The target was a carrier domain-containing protein from Verrucomicrobiaceae.

Target sequence: MSSNPNRDPETLRRTLLTLVNEELPRLHGRTPQDWPPVSSDTQLFETGRLDSLSILHLIGAIEDHTGQPVPDWLVSMKYFQSIETITQTFGHEPTHSNA

Starting binder sequence: SEEEKEEKLERIARYMAAITIIDIMRAEELPDNEEEVEELVKEGEEEFKKTLKELAKEEGLNEEEGKKILEYFKEVLKEKLEKILEERKENN

Folding the sequences together gives this model.
Amino acid sequence: MSSNPNRDPETLRRTLLTLVNEELPRLHGRTPQDWPPVSSDTQLFETGRLDSLSILHLIGAIEDHTGQPVPDWLVSMKYFQSIETITQTFGHEPTHSNA
Amino acid sequence: SEEEKEEKLERIARYMAAITIIDIMRAEELPDNEEEVEELVKEGEEEFKKTLKELAKEEGLNEEEGKKILEYFKEVLKEKLEKILEERKENN
């Protein structure tokens, strides 16, 4: 699959919100009462809902958006603490990128 | 291709090692010596095997591929923990 030409931050935010609020609960057999929707500001690691496989799914969604692998040194609490933080880190077109 | 799959497995191993470091930091279990590094790698291996079962279903991994990703994971996790250990010794 070719890279996603739609690289704005709002597209990434929407994709990640759908993943966390709709796709992951479905994979875990959860309902909105059991697994209330998060917002962009929700501290993801404090929800108790992110296991390692879920984080891999988040990384996959980021890679689909950017068209590039995520550097593993960015896979940390600092950069993955919330959907907002992920969007700010990966959702913008690089101003100085030569890619 | 087989090369693209191997690169993907290596990346997955690196991501899983980074995720394990997050868990260790949140638990405040950072290592103070080499023995603790080895214990953390062994514990991380046991936890990764649980995730690997689910990952193998999603990615269609066979037994050989599963062993390769586990090997990469252990190597990367140990490298990250060794770096953390060295940094902690410098701050003592």
């Amino acid at each position: 699959m070719s890279s996603n030409p739609n690289r704005d931050p709002e597209t990434l935010r929407r994709t990640l919100l759908t993943l966390v609020n709709e796709e992951l609960p479905r994979l875990h057999g959860r309902t909105p009462q059991d697994w209330p929707p998060v917002s962009s500001d929700t501290q993801l690691f404090e929800t108790g809902r992110l296991d390692s496989l879920s984080i891999l799914h988040l990384i996959g969604a980021i890679e689909d958006h950017t068209g590039q692998p995520v550097p593993d040194w960015l896979v940390s609490m600092k950069y993955f603490q919330s959907i907002e933080t992920i969007t700010q880190t990966f959702g913008h077109e690089p101003t100085h990128s030569n890619a | 291709s087989e090369e693209e799959k191997e690169e993907k497995l290596e990346r997955i191993a690196r991501y899983m090692a980074a995720i394990t470091i997050i868990d260790i930091m949140r638990a405040e279990e950072l290592p103070d010596n080499e023995e603790e590094v080895e214990e953390l790698v062994k514990e991380g291996e046991e936890e990764f095997k649980k995730t690997l079962k689910e990952l193998a279903k999603e990615e269609g991994l066979n037994e050989e591929e599963g062993k390769k990703i586990l090997e990469y994971f252990k190597e990367v996790l140990k490298e990250k923990l060794e770096k953390i250990l060295e940094e902690r010794k410098e701050n003592n």

All structures here were computer models, and the effects on binding were predicted from them rather than measured.

## Step 1: Y15L+D23F+M25E

In the binder's first helix, Tyr15 lay against target Leu56, Ile59, Glu63, Val70, Asp72 and Val75, hydrogen-bonding to Glu63 and the Val70 backbone. Farther along that helix, Asp23 and Met25 made no lasting contact.

The predicted effect on binding was favorable, and this design became the incumbent. Leu15 kept only target Leu56, Ile59 and Asp72, and Glu25 stayed clear. Phe23, however, reached target Phe45, Asp51, Ser52 and Ile55. Covering that partly hydrophobic patch plausibly helped, though the three substitutions could not be separated.

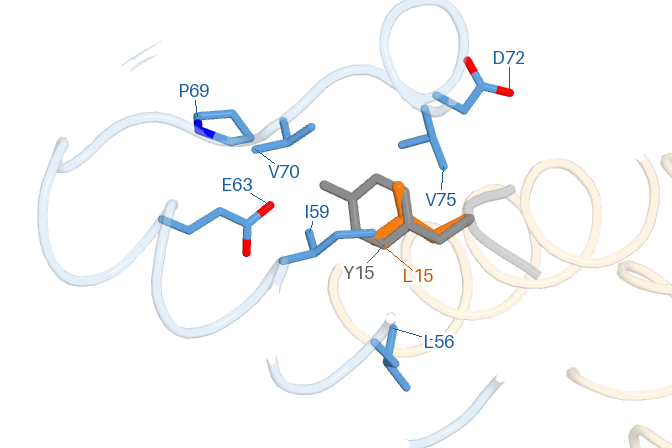
Y15L near target Leu56, Ile59 and Asp72, with the old side chain gray, the new one orange and target residues blue. These views use one predicted model apiece and draw its polar contacts as dashes; only those that persist from model to model count as bonds in the text.

## Step 2: I12M+R14H+I19V

The binder's Ile12 grazed target Leu56, Arg14 rested on target Asp72, and Ile19 met target Ser52, Ile55, Leu56 and Ile59.

The predicted effect was weaker binding, so the incumbent stayed. Met12 lost touch, while His14 hydrogen-bonded to target Asp72. Val19, one carbon shorter, no longer reached target Leu56 or Ile59, which may have loosened the hydrophobic center.

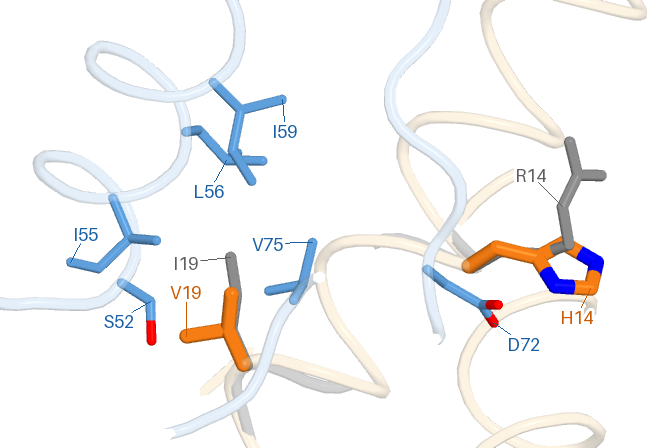
I19V and R14H with target Ser52, Ile55, Leu56, Ile59 and Asp72.

## Step 3: L15F+F23D+L30P

The binder's Leu15 sat against target Leu56, Ile59 and Asp72, and Phe23 covered the patch around target Phe45. Leu30, in a binder loop, lay outside the interface.

After these substitutions, predicted affinity was far lower. Phe15 added target Val70 and Val75, but neither Asp23 nor Pro30 held any contact. Uncovering the patch was a likely cost.

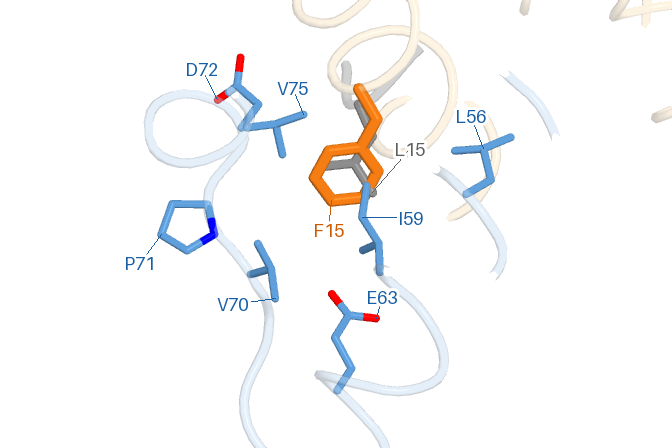
L15F among target Leu56, Ile59, Val70, Asp72 and Val75.

## Step 4: L15R+I22E+R26W

Alongside Leu15, with its hydrophobic contacts, this step replaced binder Ile22, which touched target Phe45, Val75, Ser76 and Met77. It also replaced Arg26, which lay along target Phe45 and Met77 and hydrogen-bonded to the Phe45 backbone.

The combination was predicted to disfavor complex formation strongly. Arg15 formed salt bridges with target Glu63 and Asp72 but left Leu56, and binder Arg11 lost its own bridge to target Glu63. Glu22 kept only target Ser76, and Trp26 gave up the hydrogen bond. Charges on largely nonpolar surface probably cost more than the new bridges repaid.

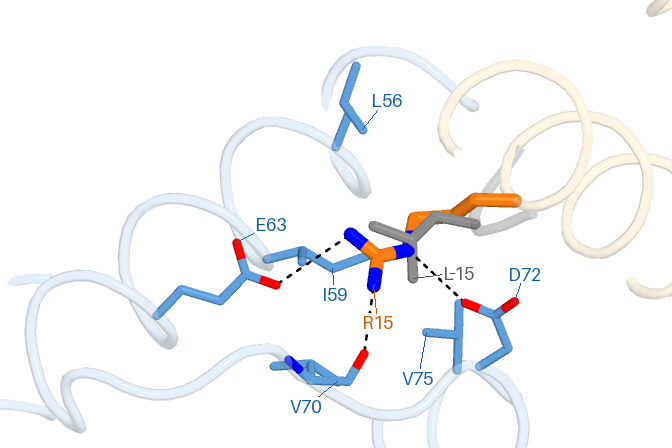
L15R with target Leu56, Ile59, Glu63, Val70 and Asp72.

## Step 5: I12Y+L15F+I22F

Aromatic rings replaced three binder residues: Ile12 at the edge of target Leu56, Leu15 against target Leu56, Ile59 and Asp72, and Ile22 between target Phe45 and Val75.

The variant was expected to bind far less tightly than the incumbent. Tyr12 remained marginal, Phe15 traded target Asp72 for Val70 and Val75, and Phe22 lost target Val75. The rings may have fitted poorly, but these modest shifts did not explain so large a drop.

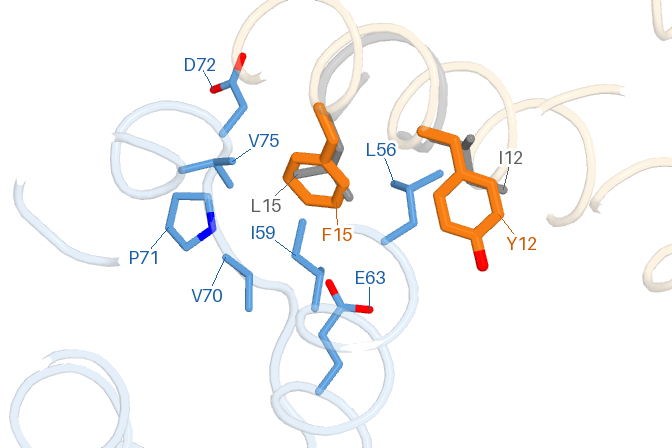
L15F and I12Y near target Leu56, Ile59, Val70 and Val75.

## Step 6: R11W+M16V+I19Q

The binder's Arg11 formed a salt bridge with target Glu63 and leaned on Pro69. Met16 touched target Ser52 and Leu56, both shared with the central Ile19.

The computed effect on binding was strongly unfavorable. The binder could not be placed reliably, so its new contacts were unknown. Removing a salt bridge while putting a polar amide in the hydrophobic center was one possible cause.

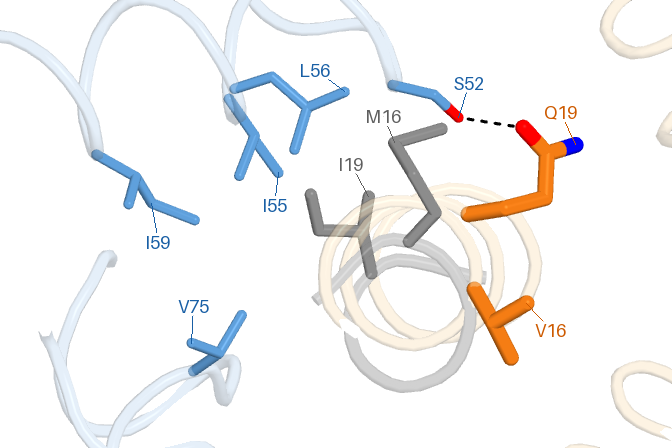
I19Q and M16V with target Ser52, Ile55, Leu56 and Ile59.

## Step 7: R11Y+L15R+F23V

This step spanned the binder's first helix, from Arg11 at target Glu63, through Leu15 at target Leu56 and Ile59, to Phe23 at target Phe45 and Ile55.

The predicted result was much weaker binding. Tyr11 hydrogen-bonded to target Glu63 and kept Pro69. Arg15 lay on target Leu56 and Ile59 with no salt bridge, and Val23 only brushed target Ser52. An unpaired charge and a vacated patch could both have contributed.

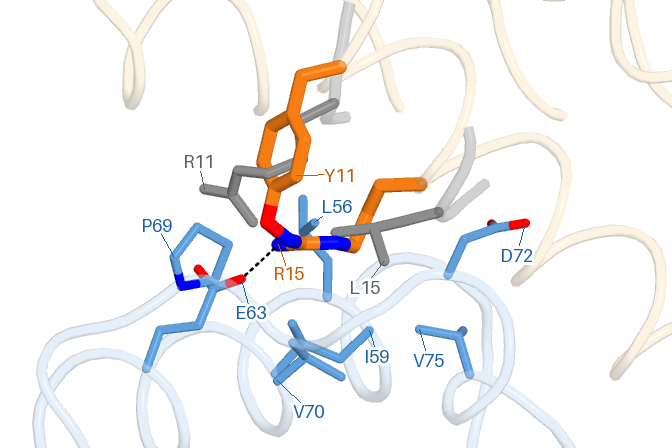
L15R and R11Y near target Leu56, Ile59, Glu63 and Pro69.

## Step 8: R14N+M16N+R26F

In the incumbent, Arg14 touched target Asp72, Met16 touched target Ser52 and Leu56, and Arg26 touched target Phe45 and Met77.

Predicted affinity afterward was about the same, and the incumbent was kept. Asn14 still met target Asp72, and Asn16 retained target Leu56, although binder Leu15 lost it. Phe26 lay against target Phe45, Glu46 and Met77 without the backbone hydrogen bond. These positions appeared tolerant, unless gains and losses had canceled.

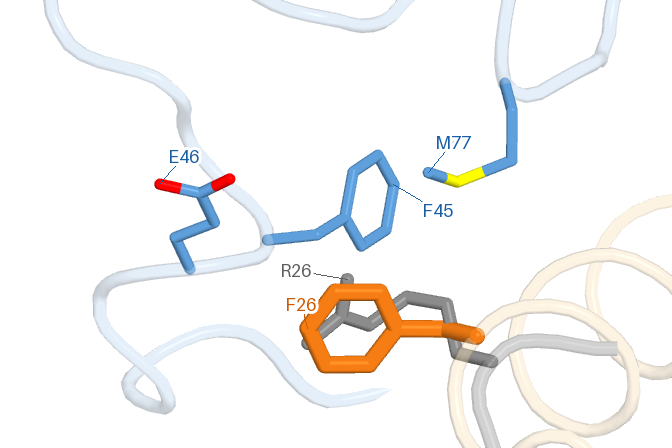
R26F beside target Phe45, Glu46 and Met77.

## Step 9: A18V+I19H+R26G

The binder's Ala18 faced target Val75, Ile19 bridged target Ser52, Ile55, Leu56 and Ile59, and Arg26 covered target Phe45 and Met77.

These substitutions were expected to disfavor the complex by a wide margin. Val18 kept its partner. His19 hydrogen-bonded to the target's Leu50 backbone but abandoned Leu56 and Ile59, while Gly26 scarcely reached target Met77. Binder Leu15 and Ile22 also lost contacts, suggesting that one hydrogen bond could not replace the nonpolar fit.

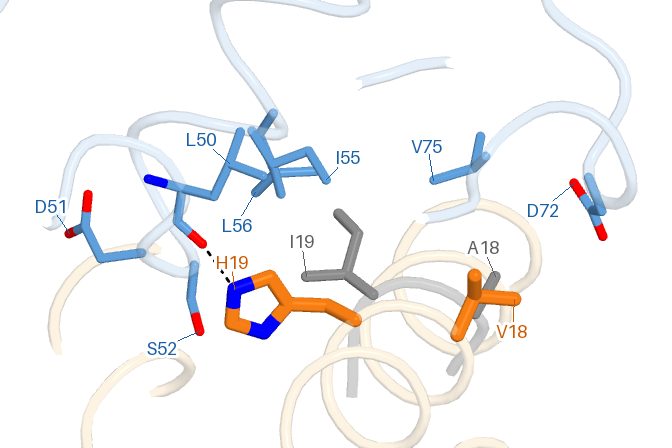
I19H and A18V with target Leu50, Ser52, Ile55, Leu56 and Val75.

## Step 10: R11Q+F23L+E54M

The binder's Arg11 paired with target Glu63, and Phe23 covered target Phe45, Asp51, Ser52 and Ile55. Glu54, in the binder's second helix, rested on target Leu53.

This variant was predicted to bind less tightly than the incumbent. Gln11 left target Glu63 and Pro69 to hydrogen-bond with the Val70 backbone, Leu23 kept only target Ser52 and Ile55, and Met54 disengaged. Leucine was hydrophobic but apparently too small to span the patch, one of several possible costs.

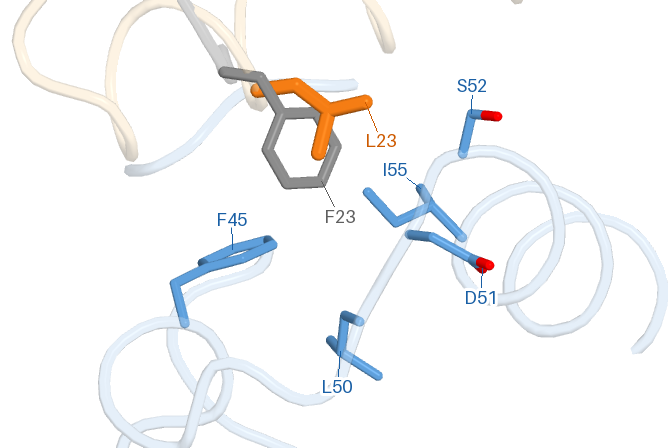
F23L near target Phe45, Asp51, Ser52 and Ile55.

## Step 11: R11V+L15F+M16Q

The binder's Arg11 held target Glu63 and Pro69, while Leu15 and Met16 shared target Leu56.

The modelled effect on binding was very unfavorable, and no trustworthy arrangement of the complex emerged. Valine could offer target Glu63 no polar side-chain partner, but without reliable contacts any explanation was tentative.

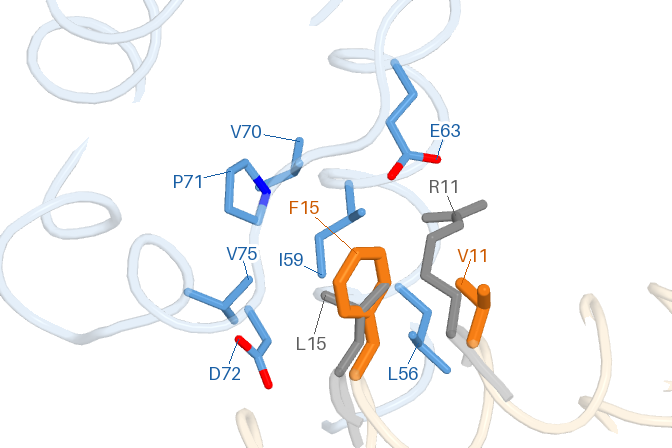
L15F and R11V with target Leu56, Ile59, Glu63 and Val70.

## Step 12: I12V+M16R+F23Y

The binder's Ile12 skimmed target Leu56, Met16 met target Ser52 and Leu56, and Phe23 lay across the patch from target Phe45 to Ile55.

Binding was predicted to become much weaker. Val12 lost contact, and Arg16 kept methionine's partners. Tyr23 retained target Phe45 and hydrogen-bonded to the Leu50 backbone, but left Asp51, Ser52 and Ile55. The hydroxyl may have drawn the ring out of place, and the charge of Arg16 may have suited target Leu56 poorly.

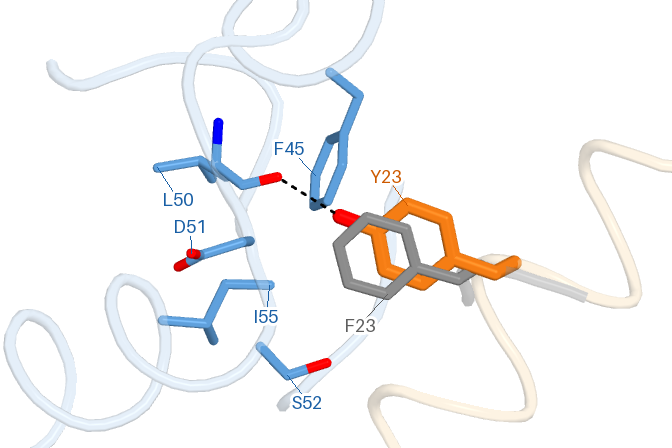
F23Y among target Phe45, Leu50, Asp51, Ser52 and Ile55.

## Step 13: R11H+L70K

The binder's Arg11 lay on target Pro69 and formed a salt bridge with Glu63. Leu70, in the binder's third helix, had no stable contact with the target.

After R11H+L70K, predicted affinity was higher, and this design became the incumbent. His11 kept target Pro69 and hydrogen-bonded to Glu63, while binder Arg14 gained a salt bridge with target Asp72. Removing the nearby arginine may have helped that pair form. Lys70 stayed out of the interface, though an indirect contribution remained possible.

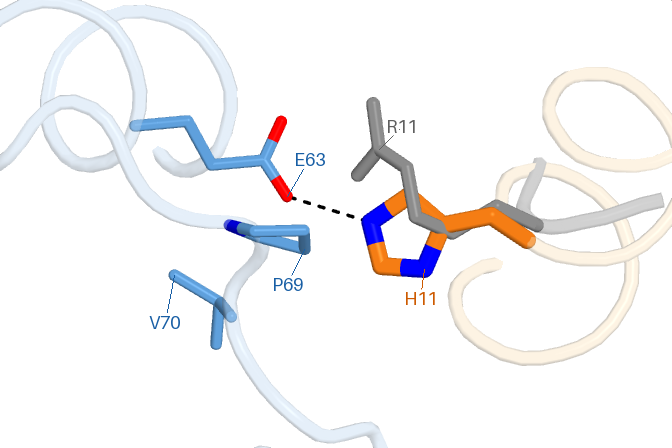
R11H beside target Glu63, Pro69 and Val70.

## Step 14: R14Y+I22G+E58V

The binder's Arg14 now paired with target Asp72, and Ile22 touched target Phe45, Val75, Ser76 and Met77. Glu58, in the binder's second helix, hydrogen-bonded to target His57.

The substitutions were predicted to work strongly against complex formation. Tyr14 touched target Asp72 without a salt bridge, Val58 lost contact, and Gly22 only grazed target Met77. Binder Leu15 and Met16 both left target Leu56. Glycine probably opened a gap and may have destabilized the helix.

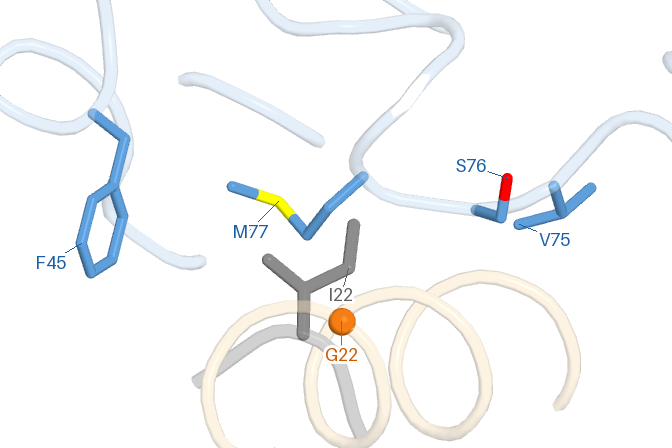
I22G with target Phe45, Val75, Ser76 and Met77.

## Step 15: R14Y+I22L+E58F

The same binder residues changed: Arg14 at target Asp72, Ile22 between target Phe45 and Val75, and Glu58 at target His57.

The variant was expected to bind much less tightly than the incumbent. Leu22 preserved all of isoleucine's partners, and Tyr14 hydrogen-bonded to target Asp72, but Phe58 made no contact. The lost salt bridge and the lost bond to target His57, both shared with the previous step, were plausible causes.

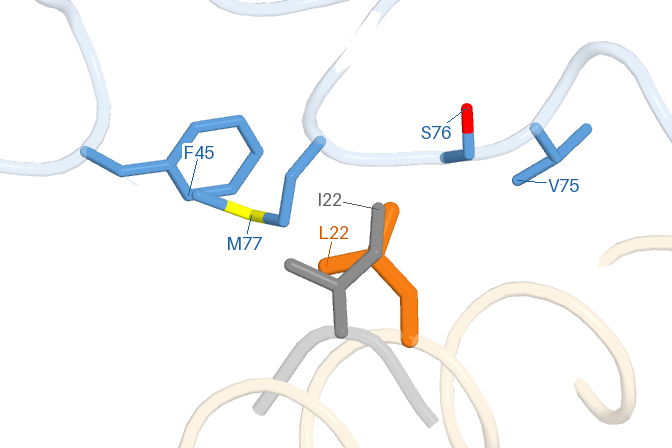
I22L against target Phe45, Val75, Ser76 and Met77.

## Step 16: H11F+F23L

The binder's His11 engaged target Glu63 and Pro69, and Phe23 touched target Phe45, Asp51, Ser52 and Ile55.

The predicted effect on binding was strongly unfavorable. Phe11 kept target Pro69 but could not hydrogen-bond to Glu63, Leu23 retained only target Ile55, and binder Glu58 released target His57. Both ends of the binding helix appeared to have loosened.

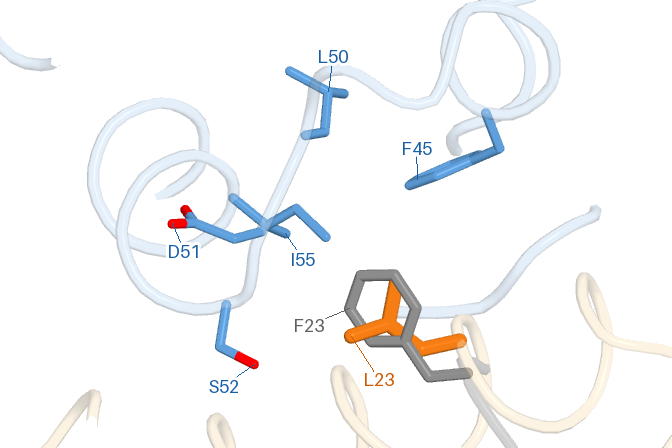
F23L with target Phe45, Asp51, Ser52 and Ile55.

## What the target wants

The best design came from step 13 and carried R11H+Y15L+D23F+M25E+L70K. It had a confidently modelled interface and was predicted to bind far better than the start.

Final binder sequence: SEEEKEEKLEHIARLMAAITIIFIERAEELPDNEEEVEELVKEGEEEFKKTLKELAKEEGLNEEEGKKIKEYFKEVLKEKLEKILEERKENN

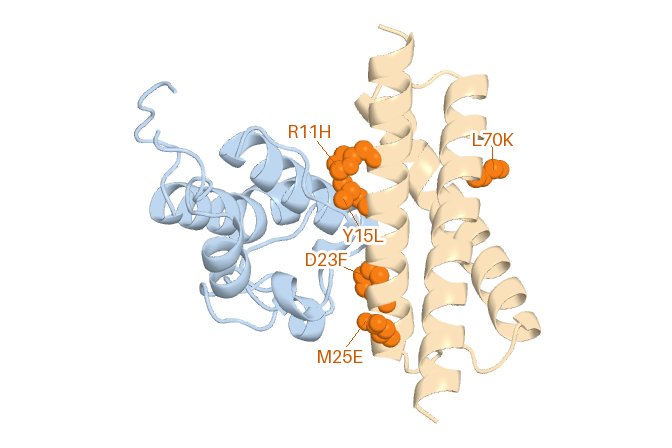
The final complex, with the target pale blue, the binder pale orange and side chains that differ from the start as orange spheres.

No substitution was tested alone, so these preferences were inferences. The predictions favored a hydrophobic stripe along the binder's first helix: Leu15 and Ile19 against target Leu56 and Ile59, Ile22 between target Phe45 and Val75, and Phe23 across target Phe45, Ser52 and Ile55.

Around that stripe they favored polar partners, with binder His11 at target Glu63, Arg14 at target Asp72 and Glu58 at target His57. Binder positions 14, 16 and 26 nonetheless tolerated one joint replacement.

Designs fared worse in the predictions when they put charged or polar groups in the stripe, shrank binder positions 19, 22 or 23, placed phenylalanine at 15, or left position 11 unable to bond with target Glu63. New hydrogen bonds and salt bridges did not rescue designs that gave up the hydrophobic fit.